# Mutational analysis of a nanobody against a Mut7-C RNAse domain-containing protein

Burying a hydrophobic side chain is generally favorable, whereas burying a charged one without a partner is costly. A binder faces both on the Mut7-C RNAse domain-containing protein of *Nitrosopumilus* sp., whose largely strand-built site mixes the two kinds. All structures and effects on binding described here are computed, not measured.

Target sequence: MHLMTQTQLAGSGGYVTADITDEQKKKADLGVGKLFLMPLGKIDESKISNYFCKQCNSEFSEAPKLKIENPNEELGQGMTLLVIGQYQCTKCNSVIGEYREFSKKE

Starting nanobody: QVQLQESGGGLVQPGGSLRLSCAASGSSSPVTYMGWYRQTPGNQRELVATIFSGGFALYADSLKGRFTISRENAENTVYLQMNSLKPEDTAIYYCKYAGLTPGGKYYRYWGQGTQVTVSS

Predicted starting complex, target first:
Amino acid sequence: MHLMTQTQLAGSGGYVTADITDEQKKKADLGVGKLFLMPLGKIDESKISNYFCKQCNSEFSEAPKLKIENPNEELGQGMTLLVIGQYQCTKCNSVIGEYREFSKKE
Amino acid sequence: QVQLQESGGGLVQPGGSLRLSCAASGSSSPVTYMGWYRQTPGNQRELVATIFSGGFALYADSLKGRFTISRENAENTVYLQMNSLKPEDTAIYYCKYAGLTPGGKYYRYWGQGTQVTVSS
């Protein structure tokens, strides 16, 4: 049984408030990509309570829109960029935050 | 449409330094990453350094400590500081830009390349 904690997740254009597990919080606390939503990956929409849009200077009691791209792009040194997820404001389409997923060849 | 303007290449003696710059214009936000790759005749382009919009940098292991990538915050300009240059660093250095369209589609652009020649 995992407890969930309501957490404010910062991105480049605002923040998302979501219920996340301790395991997810540990991933978020790794610090990689602090200008985007943390490296925890996709957040279940049902766990998002609100977001703040810097462009609108307003908070919205809903989840932002999510757009997903799958580049599958080799970057070198055994690292591949698999997924880009972009959370967008539902009113002005500005980016709230992004996440990345990578694979690394050992 | 993104356009990349590279500068800073040229001829330098072994042990010398160069600073490459690449400015992206016409770009939409946010940028995903910018970086540098290099290529010698008959070989594949290889990673030199990449810096993500969050500040995380990835370097080729063989260049670690000699080369430093950095980025201007509010501008889509990336720099590559190259120190202790060796003849083996002679190559065409290409700027690479990865970003999103206003509609959120991912795309990449390459610069035209700038020649770096390390020779006595």
């Amino acid at each position: 049984m995992h407890l969930m904690t309501q957490t404010q997740l910062a991105g480049s254009g605002g923040y998302v408030t979501a219920d996340i597990t301790d395991e997810q919080k540990k991933k978020a606390d790794l610090g990689v990509g602090k200008l985007f939503l943390m490296p925890l990956g996709k957040i279940d929409e049902s766990k998002i309570s609100n977001y703040f849009c810097k462009q609108c200077n307003s908070e919205f009691s809903e989840a932002p829109k999510l757009k997903i791209e799958n580049p599958n792009e080799e970057l070198g040194q055994g690292m591949t960029l698999l997924v880009i997820g972009q959370y967008q404001c539902t009113k002005c389409n500005s980016v709230i935050g992004e996440y990345r997923e990578f694979s690394k060849k050992e | 449409q993104v356009q990349l303007q590279e500068s800073g290449g040229g001829l330098v003696q072994p042990g010398g330094s160069l600073r490459l710059s690449c400015a992206a214009s016409g770009s939409s936000s946010p940028v995903t990453y910018m970086g540098w790759y290099r290529q010698t005749p008959g070989n594949q382009r290889e990673l030199v350094a990449t810096i993500f919009s969050g500040g995380f940098a990835l370097y080729a292991d063989s260049l670690k400590g000699r080369f430093t990538i950095s980025r201007e915050n509010a501008e889509n300009t990336v720099y590559l500081q190259m120190n202790s240059l060796k003849p083996e660093d002679t190559a065409i250095y290409y700027c690479k830009y990865a970003g999103l369209t206003p509609g959120g589609k991912y795309y990449r652009y390459w610069g035209q390349g700038t020649q770096v020649t390390v020779s006595s």

Numbering is sequential along each chain, not by antibody convention. Each candidate is made from, and compared with, the best design so far, called the reference.

## 1. F52L+Y106A

The predicted affinity conferred by F52L+Y106A trails that of the reference by a wide margin. In the reference, F52 of CDR2 rests on target L75 and F102, while Y106 of CDR3 covers target E69, P71 and I84 and hydrogen-bonds to E73. With both rings gone, no reliable pose emerges, though either loss could be responsible.

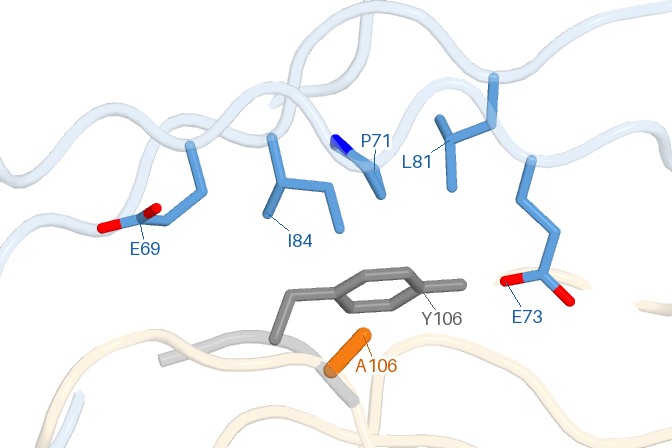
Y106A beside target E69, P71, E73 and I84, with the old side chain gray, the new one orange and target residues blue. Only one of the repeated predictions is pictured each time, with dashes for its possible hydrogen bonds; the text goes by what most predictions agree on, which may be fewer bonds.

## 2. Y33V+G104R

The short version for Y33V+G104R: much worse predicted binding. Y33 of CDR1 lies against target L75 and hydrogen-bonds to E73, whereas G104 of CDR3 only grazes target E69 and Q86. The candidate cannot be placed with confidence. Valine may be too short, or arginine too bulky.

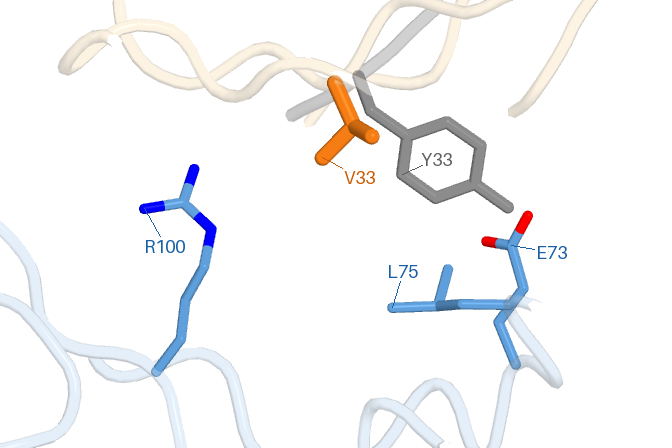
Y33V with target E73, L75 and R100.

## 3. F52N

With F52N installed, the nanobody is expected to be a far inferior binder. No dependable pose remains. This single mutation suggests that the hydrophobic patch of target L75 and F102 needs a broad nonpolar partner, which a small amide cannot supply.

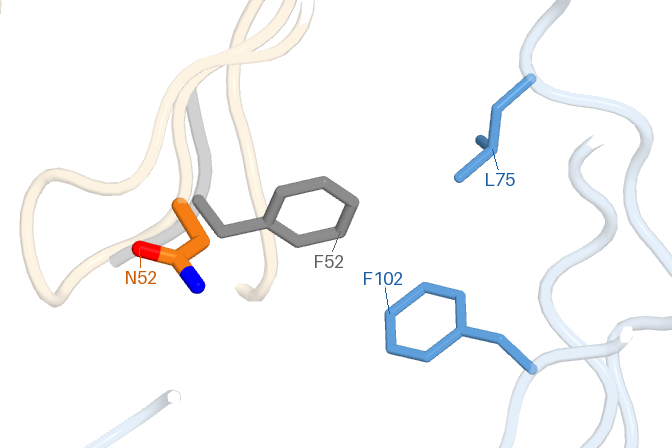
F52N near target L75 and F102, with the variant overlaid on the reference pose.

## 4. L100I+Y106N

The computed affinity of L100I+Y106N falls far below that of the reference, and its pose is uncertain. Branching at CDR3 position 100 may disturb the leucine's contact with target Q86, while asparagine probably cannot span target P71 and I84 as Y106 does.

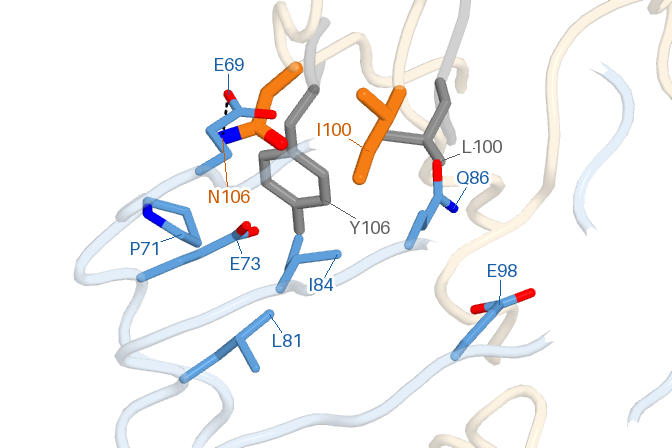
L100I+Y106N with target E69, P71, E73, I84 and Q86.

## 5. L58G+Y59L

For L58G+Y59L, the prediction is much worse binding. In CDR2, L58 contacts target M79, and Y59 merely brushes target Q77. Glycine removes a hydrophobic side chain and may loosen the backbone, but without a credible pose, Y59L cannot be excluded as a cause.

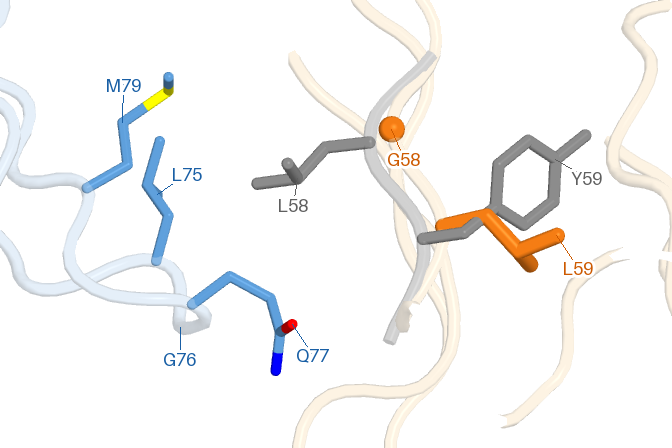
L58G+Y59L near target Q77 and M79, with the variant overlaid on the reference pose.

## 6. K105N

With K105N installed, the nanobody is predicted to be an inferior binder, and its placement becomes doubtful. K105 of CDR3 makes only glancing contact with target E69, which hardly explains the result. Lost attraction to this acidic region is one possibility.

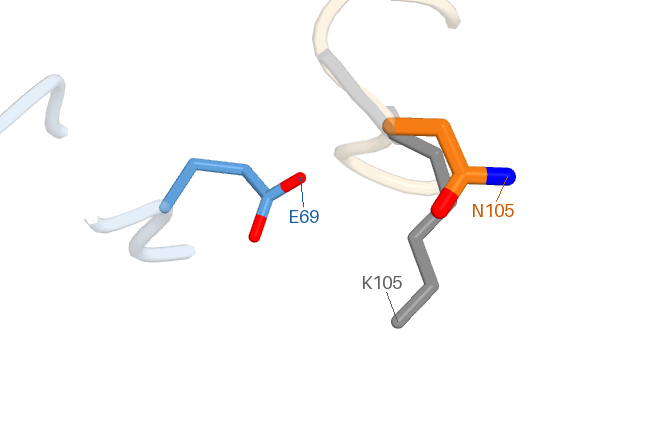
K105N beside target E69.

## 7. P30D+F52W

The modelled affinity conferred by P30D+F52W roughly equals that of the reference. Tryptophan keeps target L75 and F102 and also reaches L81 and R100. In CDR1, however, aspartate gives up the proline's contact with target V95 and sits near the like charge of target E98. A gain and a penalty may cancel.

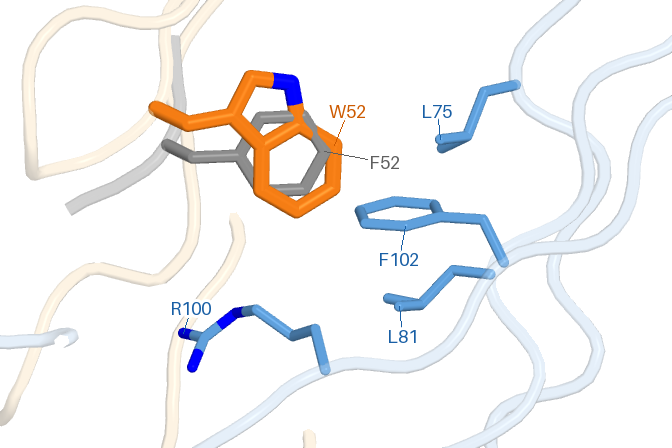
F52W among target L75, L81, R100 and F102.

## 8. V31T+Y33F

In brief, V31T+Y33F is predicted to leave binding about the same. F33 loses the hydrogen bond to target E73 but still lies against E73 and L75, and now meets L81. Position 31 of CDR1 loses only a marginal contact with target R100. The ring at 33 therefore appears more important than its hydroxyl.

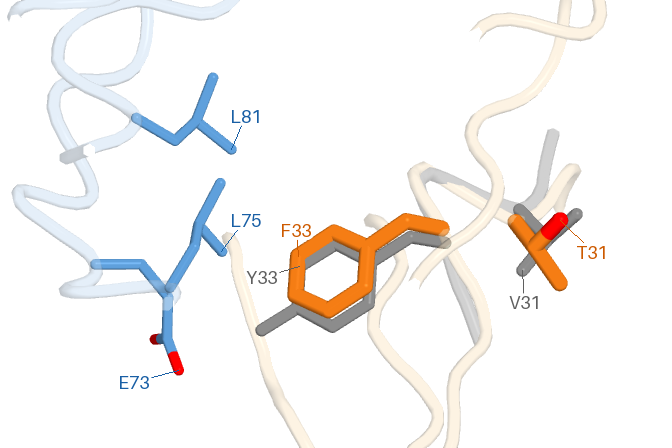
V31T+Y33F with target E73, L75 and L81.

## 9. P30T+S53T

With P30T+S53T installed, the nanobody is expected to be a superior binder. Where S53 of CDR2 only skims target L35 and R100, threonine settles against L35, plausibly through its extra methyl group. T30 leaves target V95 and just approaches E98. Neither mutation is tested alone, and both enter the reference.

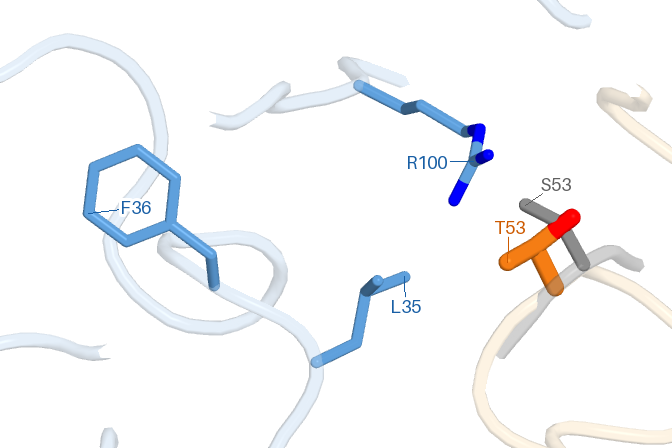
S53T beside target L35, F36 and R100.

## 10. V31A

The predicted affinity conferred by V31A trails that of the reference. The faint contact with target R100 disappears, and the neighboring binder residue T32 also stops resting on R100. Since threonine appears tolerated at 31, a β-branched side chain may help hold CDR1 in shape.

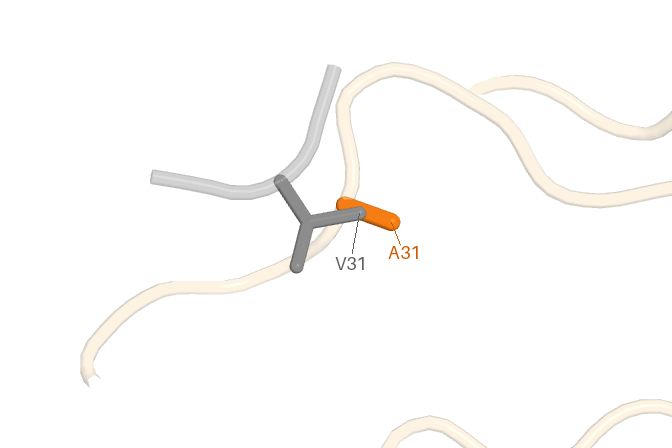
V31A, with no target residue near enough to be drawn.

## 11. K96R+Y106T

The short version for K96R+Y106T: predicted binding is far weaker. Both original CDR3 residues engage target E73, K96 by a salt bridge and Y106 by a hydrogen bond. Arginine keeps the charge but alters its geometry, and threonine lacks the ring that covers target P71 and I84. No trustworthy pose is available to distinguish these effects.

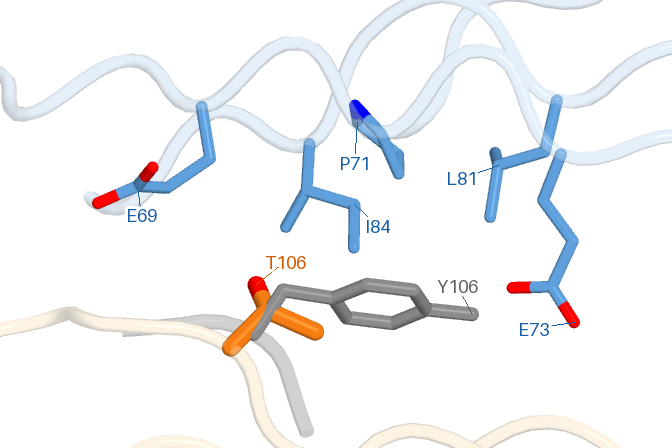
Y106T with target E69, P71, E73 and I84.

## 12. Y59I+Y106R

With Y59I+Y106R installed, the nanobody is predicted to be a far inferior binder, again without a settled pose. Arginine might pair with target E73, but it is probably a poor cover for P71 and I84. The loss of Y59, despite its slight contact with target Q77, may also contribute.

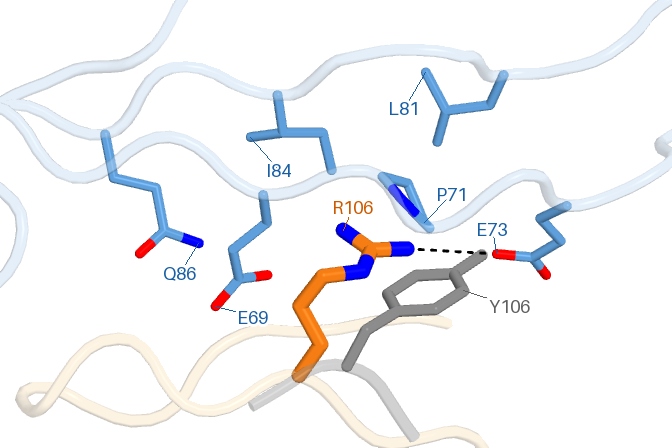
Y106R with target E69, P71, E73 and I84.

## 13. T30N

The computed affinity conferred by T30N exceeds that of the reference. Threonine hardly engages the target, whereas asparagine hydrogen-bonds to the backbone of target N93, lies against V95, and bonds to Q86 through its own backbone. The neutral amide seems to anchor CDR1.

Other contacts shift with it. Binder T32 exchanges packing on target R100 for a hydrogen bond to E98, and Y33 no longer packs against target E73. In CDR3, L100 reaches target K67 and P102 meets target N93. T30N is carried forward.

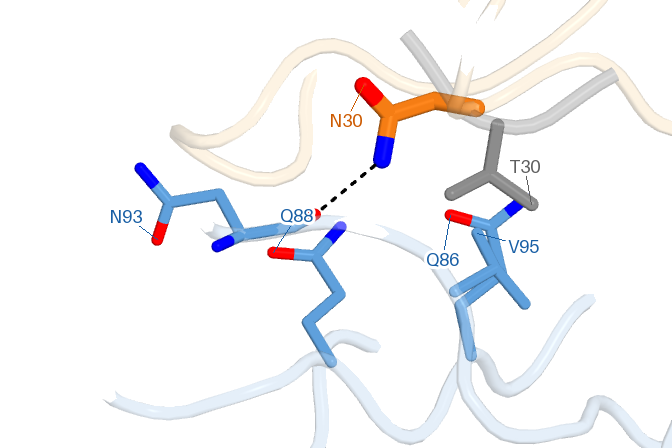
T30N with target Q86, N93 and V95, the earlier binder overlaid on the new pose.

## 14. S29F+R108V

For S29F+R108V, the prediction is better binding. Position 29 of CDR1 has no stable target contact before or after, and valine at CDR3 position 108 forfeits a salt bridge to target E73. Binder Y33 and Y106 both gain contact with target L81, while L58 leaves target L75. Removing arginine may let the rings settle, but the local contacts do not explain the gain, and neither mutation is isolated. Both join the reference.

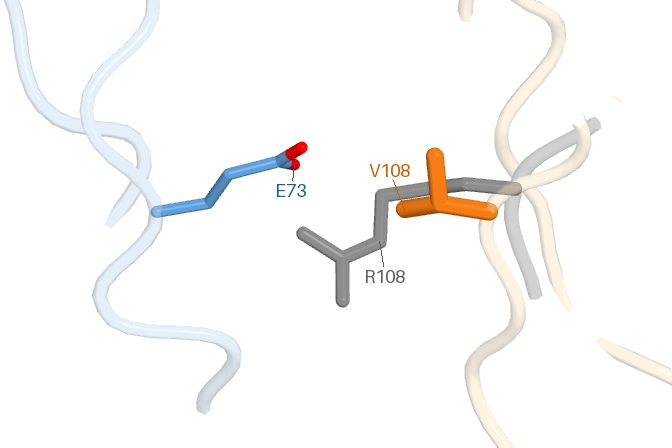
R108V beside target E73.

## 15. N30S

With N30S installed, the nanobody is expected to be a far inferior binder. Serine loses target Q86, N93 and V95 and only skirts E98, much as threonine does. Binder T32 loses target I84 and E98, and Y33 loses target L81. New contacts, including binder F56 with target V32, evidently fail to compensate. Serine is probably too short to anchor the loop.

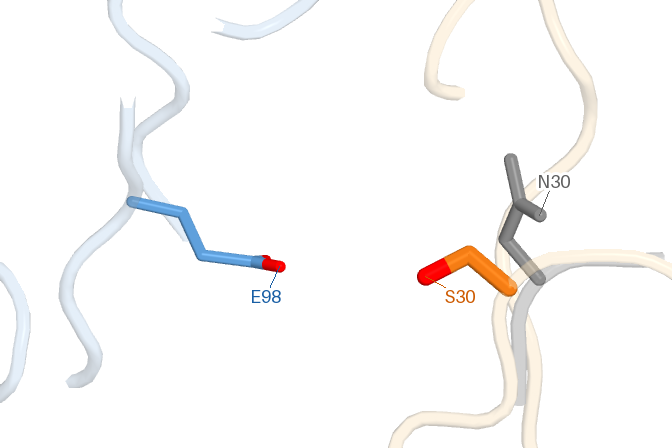
N30S near target E98, the earlier binder overlaid on the new pose.

## 16. L100F

The modelled affinity conferred by L100F trails that of the reference. Phenylalanine keeps the leucine's contacts with target K67, E69, I84 and Q86 and adds I68. Binder V31 and T32 gain contact with target Q86, but T32 loses its hydrogen bonds to target E98 and R100, and T101 its backbone bond to target Q88. The larger ring appears to displace its polar neighbors.

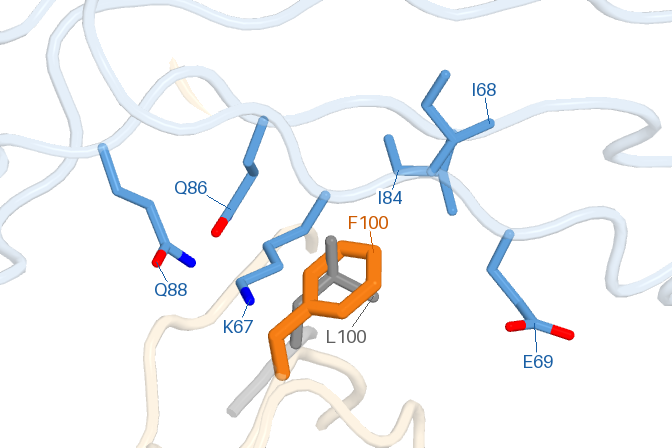
L100F among target K67, I68, E69, I84, Q86 and Q88.

## What the target asks of a binder

The best design is candidate 14, which carries S29F+P30N+S53T+R108V relative to the start. It is predicted to bind far better than the starting nanobody, with a confidently modelled interface.

Final sequence: QVQLQESGGGLVQPGGSLRLSCAASGSSFNVTYMGWYRQTPGNQRELVATIFTGGFALYADSLKGRFTISRENAENTVYLQMNSLKPEDTAIYYCKYAGLTPGGKYYVYWGQGTQVTVSS

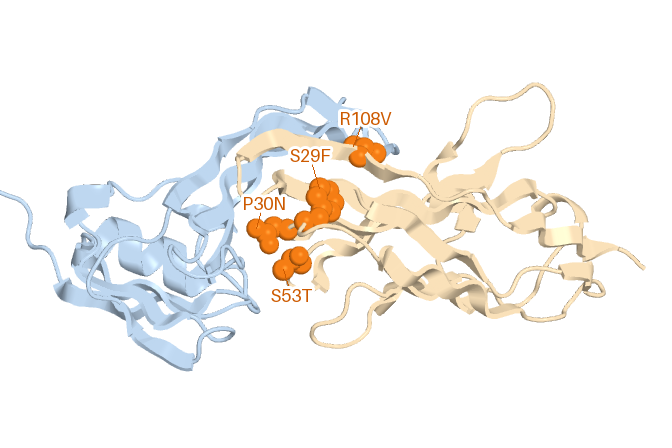
The final complex, with the target pale blue, the binder pale orange and side chains that differ from the start as orange spheres.

The predictions favor aromatic cover for the target's hydrophobic residues: phenylalanine or perhaps tryptophan at binder position 52, over target L75 and F102, and tyrosine or phenylalanine at 33, over L75 and L81. Y106, over target P71, L81 and I84, is best retained, since every candidate replacing it fares far worse, although each carries a second mutation.

Among polar contacts, the clearest preference is for asparagine at binder position 30, beside target Q86, N93 and V95, supported by T32 bonding to target E98 and R100. Binder K96, Y33 and Y106 satisfy target E73, so the additional salt bridge from R108 appears dispensable. Binder L58 against target M79 and threonine at 53 belong to the favored design, but neither is tested alone.

The predictions argue against a small polar residue at binder position 52, serine or threonine at 30, alanine at 31, asparagine at 105, and phenylalanine in place of leucine at 100, where added contact seems to cost nearby hydrogen bonds.